# Designing an antibody against biotin carboxyl carrier protein

The target is biotin carboxyl carrier protein from Pectinatus.

Target sequence: MRKNIYWIVLLCMMMVIGIYQQASAQSVINEKTILSGKVSWTIQPGIMVKQGSALVNIATLTGEITACRASADGIVQEVLVHPGDNIGNGQIVVKIIRE

Starting antibody Fv, numbered sequentially along each chain (H: marks heavy, L: light, and target residues have no prefix): VH: QVQLVESGGGLVKPGGSLRLSCAASGFTFSDFTMNWVRQAPGKGLEWVGRIKSKADGYTTDHAAPVKGRFAISRDDSENTLYLQMNSLKTEDTAVYYCTTYLLETDSGELEEKDVWGQGTMVTVSS VL: DIQMTQSPSSLSASVGDRVTITCRAGQSINSLLNWYQQKPGKAPKLLIYAADTLQSGVPSRFSGSGSGTDFTLTISSLQREDFATYYCQQTKTLYSFGGGTKVEIK

Predicted structure:
Amino acid sequence: MRKNIYWIVLLCMMMVIGIYQQASAQSVINEKTILSGKVSWTIQPGIMVKQGSALVNIATLTGEITACRASADGIVQEVLVHPGDNIGNGQIVVKIIRE
Amino acid sequence: QVQLVESGGGLVKPGGSLRLSCAASGFTFSDFTMNWVRQAPGKGLEWVGRIKSKADGYTTDHAAPVKGRFAISRDDSENTLYLQMNSLKTEDTAVYYCTTYLLETDSGELEEKDVWGQGTMVTVSS
Amino acid sequence: DIQMTQSPSSLSASVGDRVTITCRAGQSINSLLNWYQQKPGKAPKLLIYAADTLQSGVPSRFSGSGSGTDFTLTISSLQREDFATYYCQQTKTLYSFGGGTKVEIK
Repeated sequence: MRKNIYWIVLLCMMMVIGIYQQASAQSVINEKTILSGKVSWTIQPGIMVKQGSALVNIATLTGEITACRASADGIVQEVLVHPGDNIGNGQIVVKIIRE
Repeated sequence: QVQLVESGGGLVKPGGSLRLSCAASGFTFSDFTMNWVRQAPGKGLEWVGRIKSKADGYTTDHAAPVKGRFAISRDDSENTLYLQMNSLKTEDTAVYYCTTYLLETDSGELEEKDVWGQGTMVTVSS
Repeated sequence: DIQMTQSPSSLSASVGDRVTITCRAGQSINSLLNWYQQKPGKAPKLLIYAADTLQSGVPSRFSGSGSGTDFTLTISSLQREDFATYYCQQTKTLYSFGGGTKVEIK
């Protein structure tokens, strides 16, 4: 009787920890560039963004174009690239926390 | 083939007016910003102005020396860019080029191309 | 407008020489700089964009460098077909050109 309750409480605690870890992981979005190029501008960490907001621009023969946009509403957690860096299509360049 | 062809150049007296045309072919003209660039004989390149695409509201920008005297327009149904030049001065004597920049993507790699016409000569002289 | 100062205005060099042309912007233009080649009687041709990105079909002896205000075009081994005038162009705010550099082959 008491041993069964002890194992039930332990399993419940482990389930809560696992759910919390999965939920925390799902709140972070890795934003990828869709274009290769030389970074000309990046958003700063801590900025609140909406879906479609520009995160990283690249240099072209006509000036700047946006290579990476936010896929959802959120707050910029981390910017992994700097102006002057060369980035490749599909590279993760910004992490946002989904709202 | 992508092509730009300028026309309408000629001899004009100071204070006069002239309208240049640029016929475009081989691309979707209405999608792209169009530019005028000029070059005085024996001198360097000078950007004159631009007119943005339909999607960008056809807004225009001009270099300071021509602001208020030159006007840029376009007719997307005729694939034609125009430069109306008024109050012409001798320092406006130049070959006038129309130009654009074409952008296309291939698997996330941006392909970029400059396009220039052959130029049309404008001579402002007494 | 952003003023572009290009130097030298002209130079003479022999086939095989290394040629360096500089361009200075009146304010930072990051890497938003193009280089053009123009041969007599012809329209200009883009060589390099975004300061150091070589346009398709341009020989690898051409290279660009710099960011901010100071930029360089280098021809590592000058060829006879490289006789031309070279222009820089900024694309940060509108499109202003440098004054040009005429390269004459001795």

All structures and binding changes here are computed predictions, not measurements.

## Around the target's L61 and K38

Trial 1. Does H:E112M + L:N34L + L:Y49F compromise binding relative to the starting design?

Prediction: It doesn't; it strengthens it.

H:E112 in CDR-H3 and L:N34 in CDR-L1 both give up hydrogen bonds to the L61 backbone. The methionine still rests against T60 and L61, as does framework residue L:F49, while the leucine only grazes L61. Elsewhere, L:T91 gains a hydrogen bond to the T62 backbone, and H:L110 shifts from I65 to I58. Nonpolar surroundings may suit the exposed L61, though no single replacement can be credited. This variant becomes the template, the best design so far, on which further replacements are made.

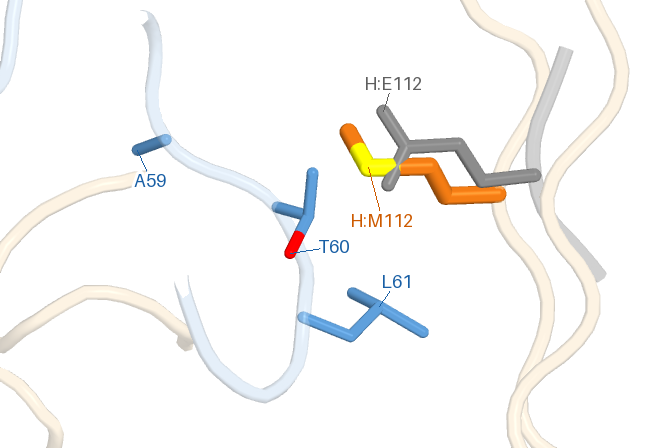
H:E112M beside A59, T60 and L61, with the old side chain gray, the new one orange and target residues blue. Each close-up shows one of several predicted models, with close polar atoms joined by dashes; the text follows the consensus of the predictions, so the two can differ.

Trial 2. Does H:E109Y + L:D52W + L:Y95Q bring about stronger binding than the template's?

Prediction: No, binding weakens.

H:E109 trades its hydrogen bond to S36 for simple packing. In CDR-L2, tryptophan lies against G84 and cannot keep the aspartate's salt bridge with K38. Position L:95 loses its faint touch on T62. Aromatic bulk probably fails to repay the two lost polar interactions, and the template stays.

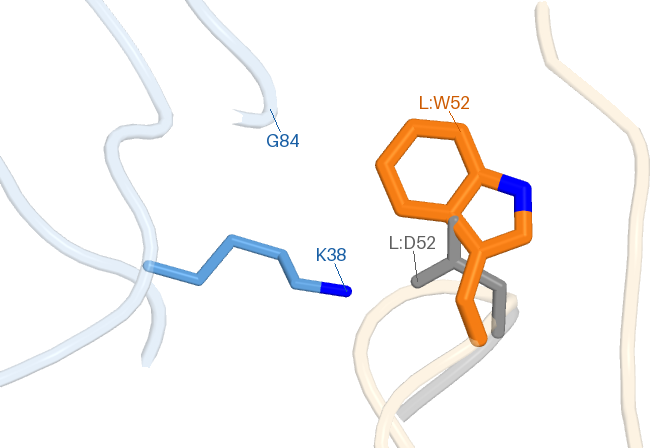
L:D52W with K38 and G84.

Trial 3. How does the L:F49M + L:D52Y variant bind compared with the template?

Prediction: It binds far more weakly.

Methionine reaches A59 as well as T60 and L61, but L:L46 loses contact with L61, and L:T91 redirects its hydrogen bond from T62 to L61. Tyrosine leans on K38 without balancing its charge. Both setbacks so far remove the salt bridge, which suggests that it matters.

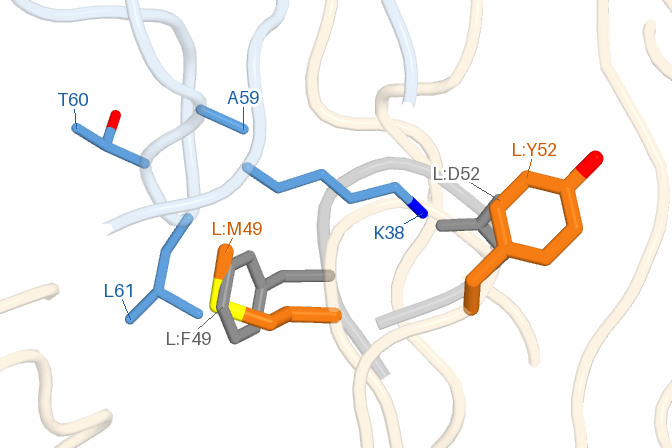
L:F49M and L:D52Y with K38, A59, T60 and L61.

Trial 4. Might L:L34F + L:Y95F make this a weaker binder?

Prediction: Yes, a much weaker one.

In the template, L:L34 and L:Y95 only brush L61 and T62, respectively. The variant has no reliable modelled placement, so its contacts cannot explain the result. One possibility is that a rigid ring at L:34 crowds the target's loop.

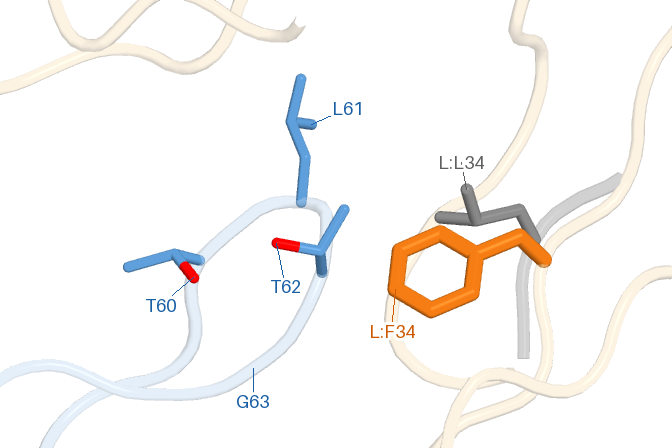
L:L34F laid onto the template's pose, with T60, L61, T62 and G63.

Trial 5. What does L:I29V + L:F49Y do to binding?

Prediction: Improvement.

Position L:29 in CDR-L1 makes no consistent target contact before or after. Position L:49 regains its original tyrosine and still lies against T60 and L61. These contacts do not explain the gain, which could come from the restored hydroxyl or a subtle change in loop shape. Both replacements enter the template.

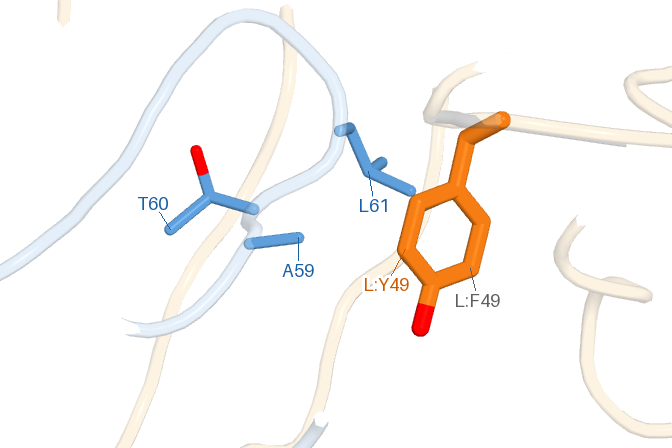
L:F49Y with A59, T60 and L61.

## The CDR-H3 loop and its neighbors

Trial 6. Does H:Y101G + L:L34F compromise binding?

Prediction: Yes, severely.

H:Y101 covers L61 and T62, which glycine can hardly reach. L:L34 sits against L61 in the current template, and phenylalanine extends that contact to T60. However, L:Y49 loses T60, H:L110 loses I58, and the H:E109 hydrogen bond to S36 disappears. Removing one ring and adding another probably unsettles the fit.

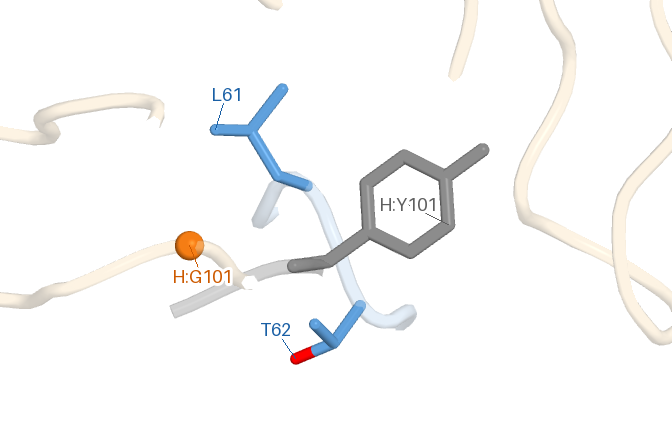
H:Y101G with L61 and T62.

Trial 7. Does H:Y101H + H:D114I + L:L32P give stronger binding than the template's?

Prediction: No, binding weakens sharply.

Histidine keeps the tyrosine's contacts with L61 and T62, and isoleucine meets L61 more fully than aspartate did. Proline moves the L:32 contact from G63 to T62, while L:T91 loses its hydrogen bond to T62. That loss, or proline's constraint on CDR-L1, may outweigh the added packing.

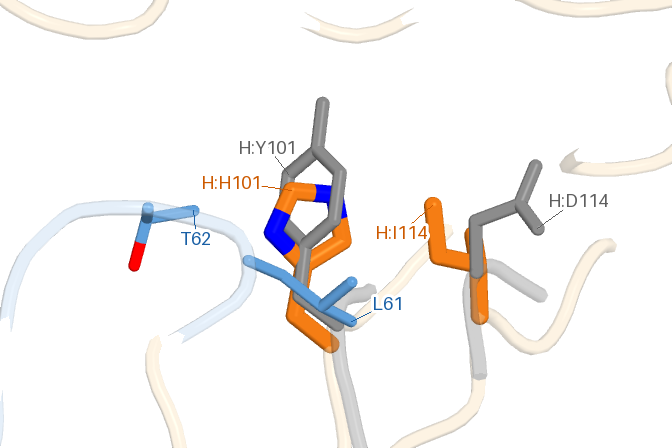
H:Y101H and H:D114I with L61 and T62.

Trial 8. How does H:L110I + L:N30D + L:L32V compare with the template in binding?

Prediction: It binds much more weakly.

In the template, H:L110 nestles against L35 and I58, L:L32 meets G63, and L:N30 has no lasting target contact. The variant cannot be positioned with confidence, leaving the cause open. Isoleucine and valine branch closer to the backbone than leucine, so they may fit differently despite being similarly hydrophobic.

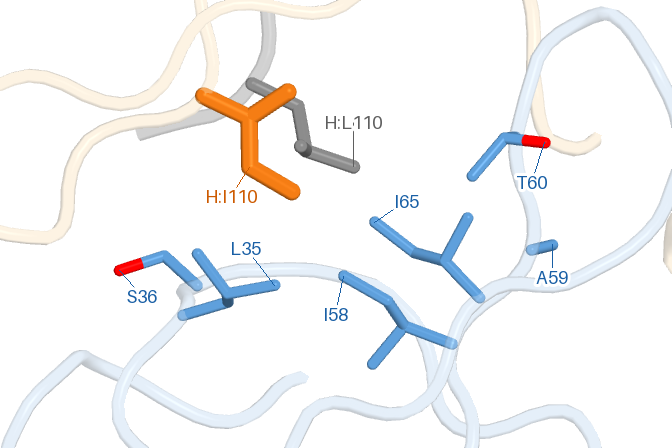
H:L110I with target residues including L35, I58 and I65.

Trial 9. Would H:L110I + H:M112D make this a weaker binder?

Prediction: Yes, far weaker.

Isoleucine retains the contacts with L35 and I58. Aspartate keeps those with T60 and L61 and adds a hydrogen bond to the L61 backbone, like the original glutamate. Burying a carboxylate beside a leucine may cost more in lost hydration than that bond repays, although the isoleucine could also be responsible.

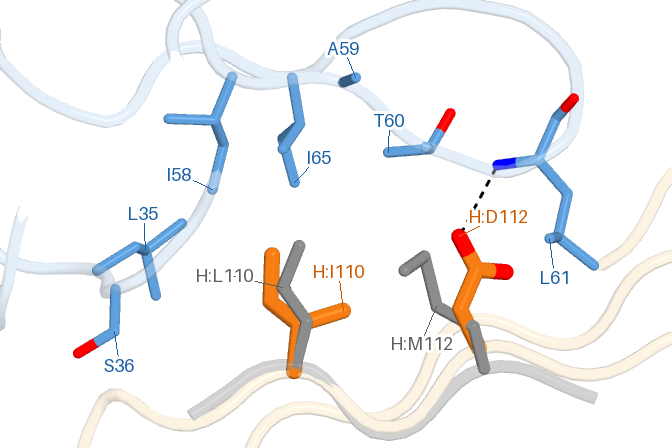
H:L110I and H:M112D with target residues including L35, I58, T60 and L61.

Trial 10. What verdict describes the effect of H:L103F + H:G108L + H:L110S on binding?

Prediction: Decline.

The drop is large. H:L103 only skims T60 and I65, whereas phenylalanine settles against L35, I58 and I65. Serine at H:110 leaves L35 and I58 to hydrogen-bond with the S36 backbone. Meanwhile, H:108 loses its backbone-to-backbone bond with S36, and H:E109 loses its own bond to S36. The new ring apparently cannot compensate for this rearrangement.

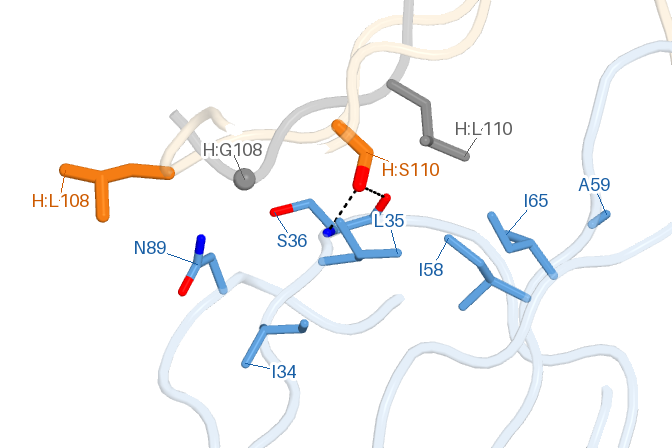
H:L110S and H:G108L with target residues including L35, S36, I58 and N89.

## Along the target's T60–G63 loop and beside S36

Trial 11. Does L:L34N + L:T91S compromise binding?

Prediction: Yes, greatly.

Asparagine still touches L61 and restores the starting hydrogen bond to its backbone. Serine in CDR-L3 stays against T62 but switches its hydrogen bond from the T62 backbone to that of L61. H:L110 slips from I58 back to I65. As in trial 9, extra hydrogen bonding to L61 accompanies a poorer result, hinting that this spot favors nonpolar neighbors.

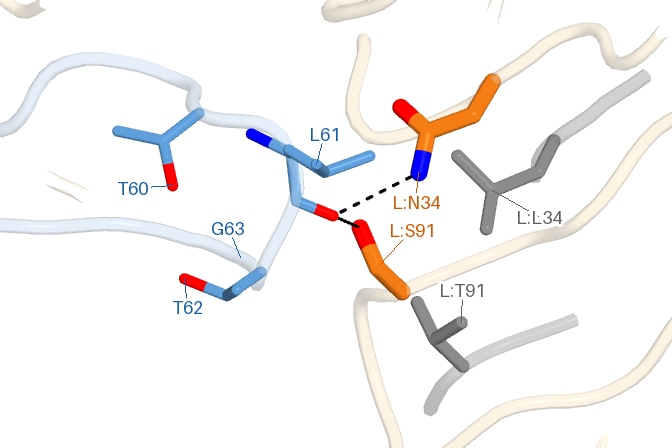
L:T91S and L:L34N with T60, L61, T62 and G63.

Trial 12. Does H:D114E + L:Q55L + L:T91G bring about stronger binding?

Prediction: No, it becomes much weaker.

Positions H:114 and L:55 remain at the fringe of L61. Glycine at L:91 has neither threonine's hydroxyl nor its methyl, so the hydrogen bond and most of the packing with T62 vanish. As the only clear contact change, this is the likeliest cause.

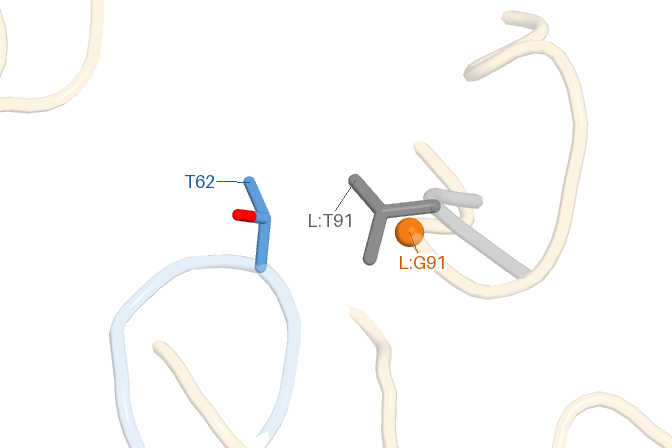
L:T91G with T62.

Trial 13. How does the H:G108L + L:L34T + L:T53V variant bind relative to the template?

Prediction: It binds far less tightly.

The H:108 backbone bonds to N89 instead of S36, and H:E109 again lets go of S36. The shorter threonine at L:34 scarcely reaches L61. Valine at L:53 touches K38 but lacks the hydroxyl that hydrogen-bonded to it. L:T91 also switches from T62 to L61, so several losses may share the blame.

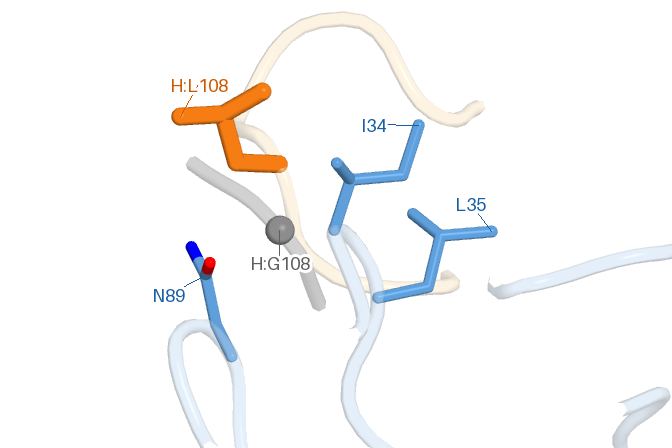
H:G108L with I34, L35 and N89.

Trial 14. Might H:L102Y + H:G108P + L:Y49F make this a weaker binder?

Prediction: Yes, considerably weaker.

In the template, H:L102 grazes L61, H:G108 pairs with the S36 backbone, and L:Y49 lies against T60 and L61. No trustworthy arrangement emerges for the variant. Proline is a plausible culprit because it lacks a backbone NH and restricts the loop, whereas phenylalanine at L:49 was compatible with the gain in trial 1.

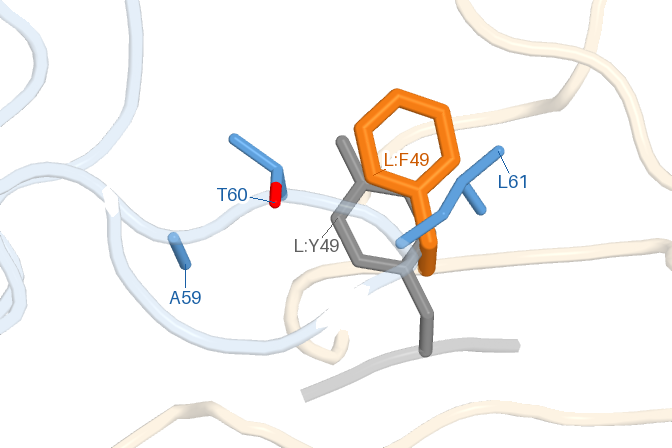
L:Y49F with A59, T60 and L61.

Trial 15. What is the binding consequence of H:L102F + L:T91N?

Prediction: Decline.

It is a steep one. Phenylalanine loses the leucine's slight contact with L61. Asparagine abandons T62, hydrogen-bonding to the T60 and L61 backbones and touching G63. L:N30 gains a bond to the S40 backbone, but H:T105 loses L35, H:L110 loses I58 and L:Y49 loses T60. The new bonds seem a poor exchange for that packing.

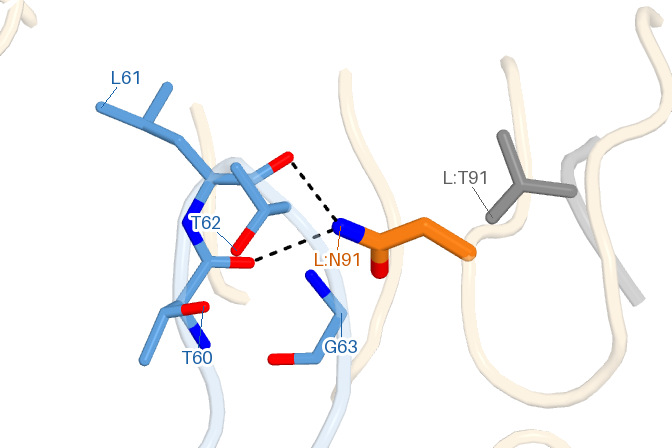
L:T91N with T60, L61, T62 and G63.

## What this target wants

The best design is the template from trial 5, carrying H:E112M + L:I29V + L:N34L. It is predicted to bind far better than the starting design, with moderate confidence in the modelled interface.

Final sequence: VH: QVQLVESGGGLVKPGGSLRLSCAASGFTFSDFTMNWVRQAPGKGLEWVGRIKSKADGYTTDHAAPVKGRFAISRDDSENTLYLQMNSLKTEDTAVYYCTTYLLETDSGELEMKDVWGQGTMVTVSS VL: DIQMTQSPSSLSASVGDRVTITCRAGQSVNSLLLWYQQKPGKAPKLLIYAADTLQSGVPSRFSGSGSGTDFTLTISSLQREDFATYYCQQTKTLYSFGGGTKVEIK

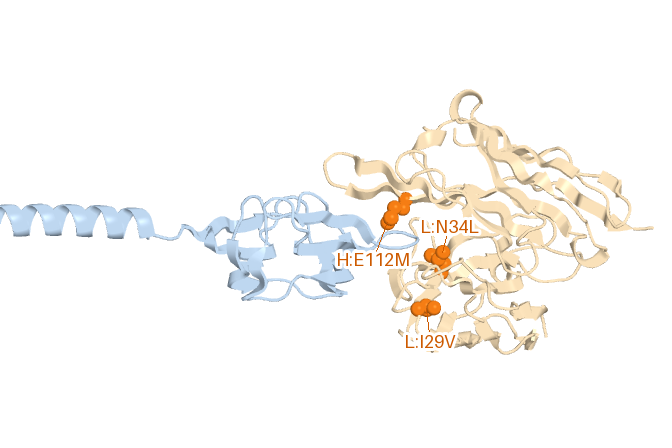
The final complex, with the target pale blue, the binder pale orange and side chains that differ from the start as orange spheres.

The predictions favor hydrophobic and aromatic side chains around T60, L61 and T62, supplied by H:Y101, H:M112, L:L34, L:L46 and L:Y49. They also favor leucine at H:110 against L35 and I58.

The preferred polar contacts are specific: threonine at L:91 for the T62 backbone, an acid at L:52 and a hydroxyl at L:53 for K38, and flexible H:G108 with H:E109 for S36.

The predictions discourage trading packing for hydrogen bonds to the L61 backbone, putting a ring at L:34, replacing L:D52 with an aromatic, or giving up H:G108 or L:T91. Every trial combines replacements, so these preferences are inferences from recurring patterns.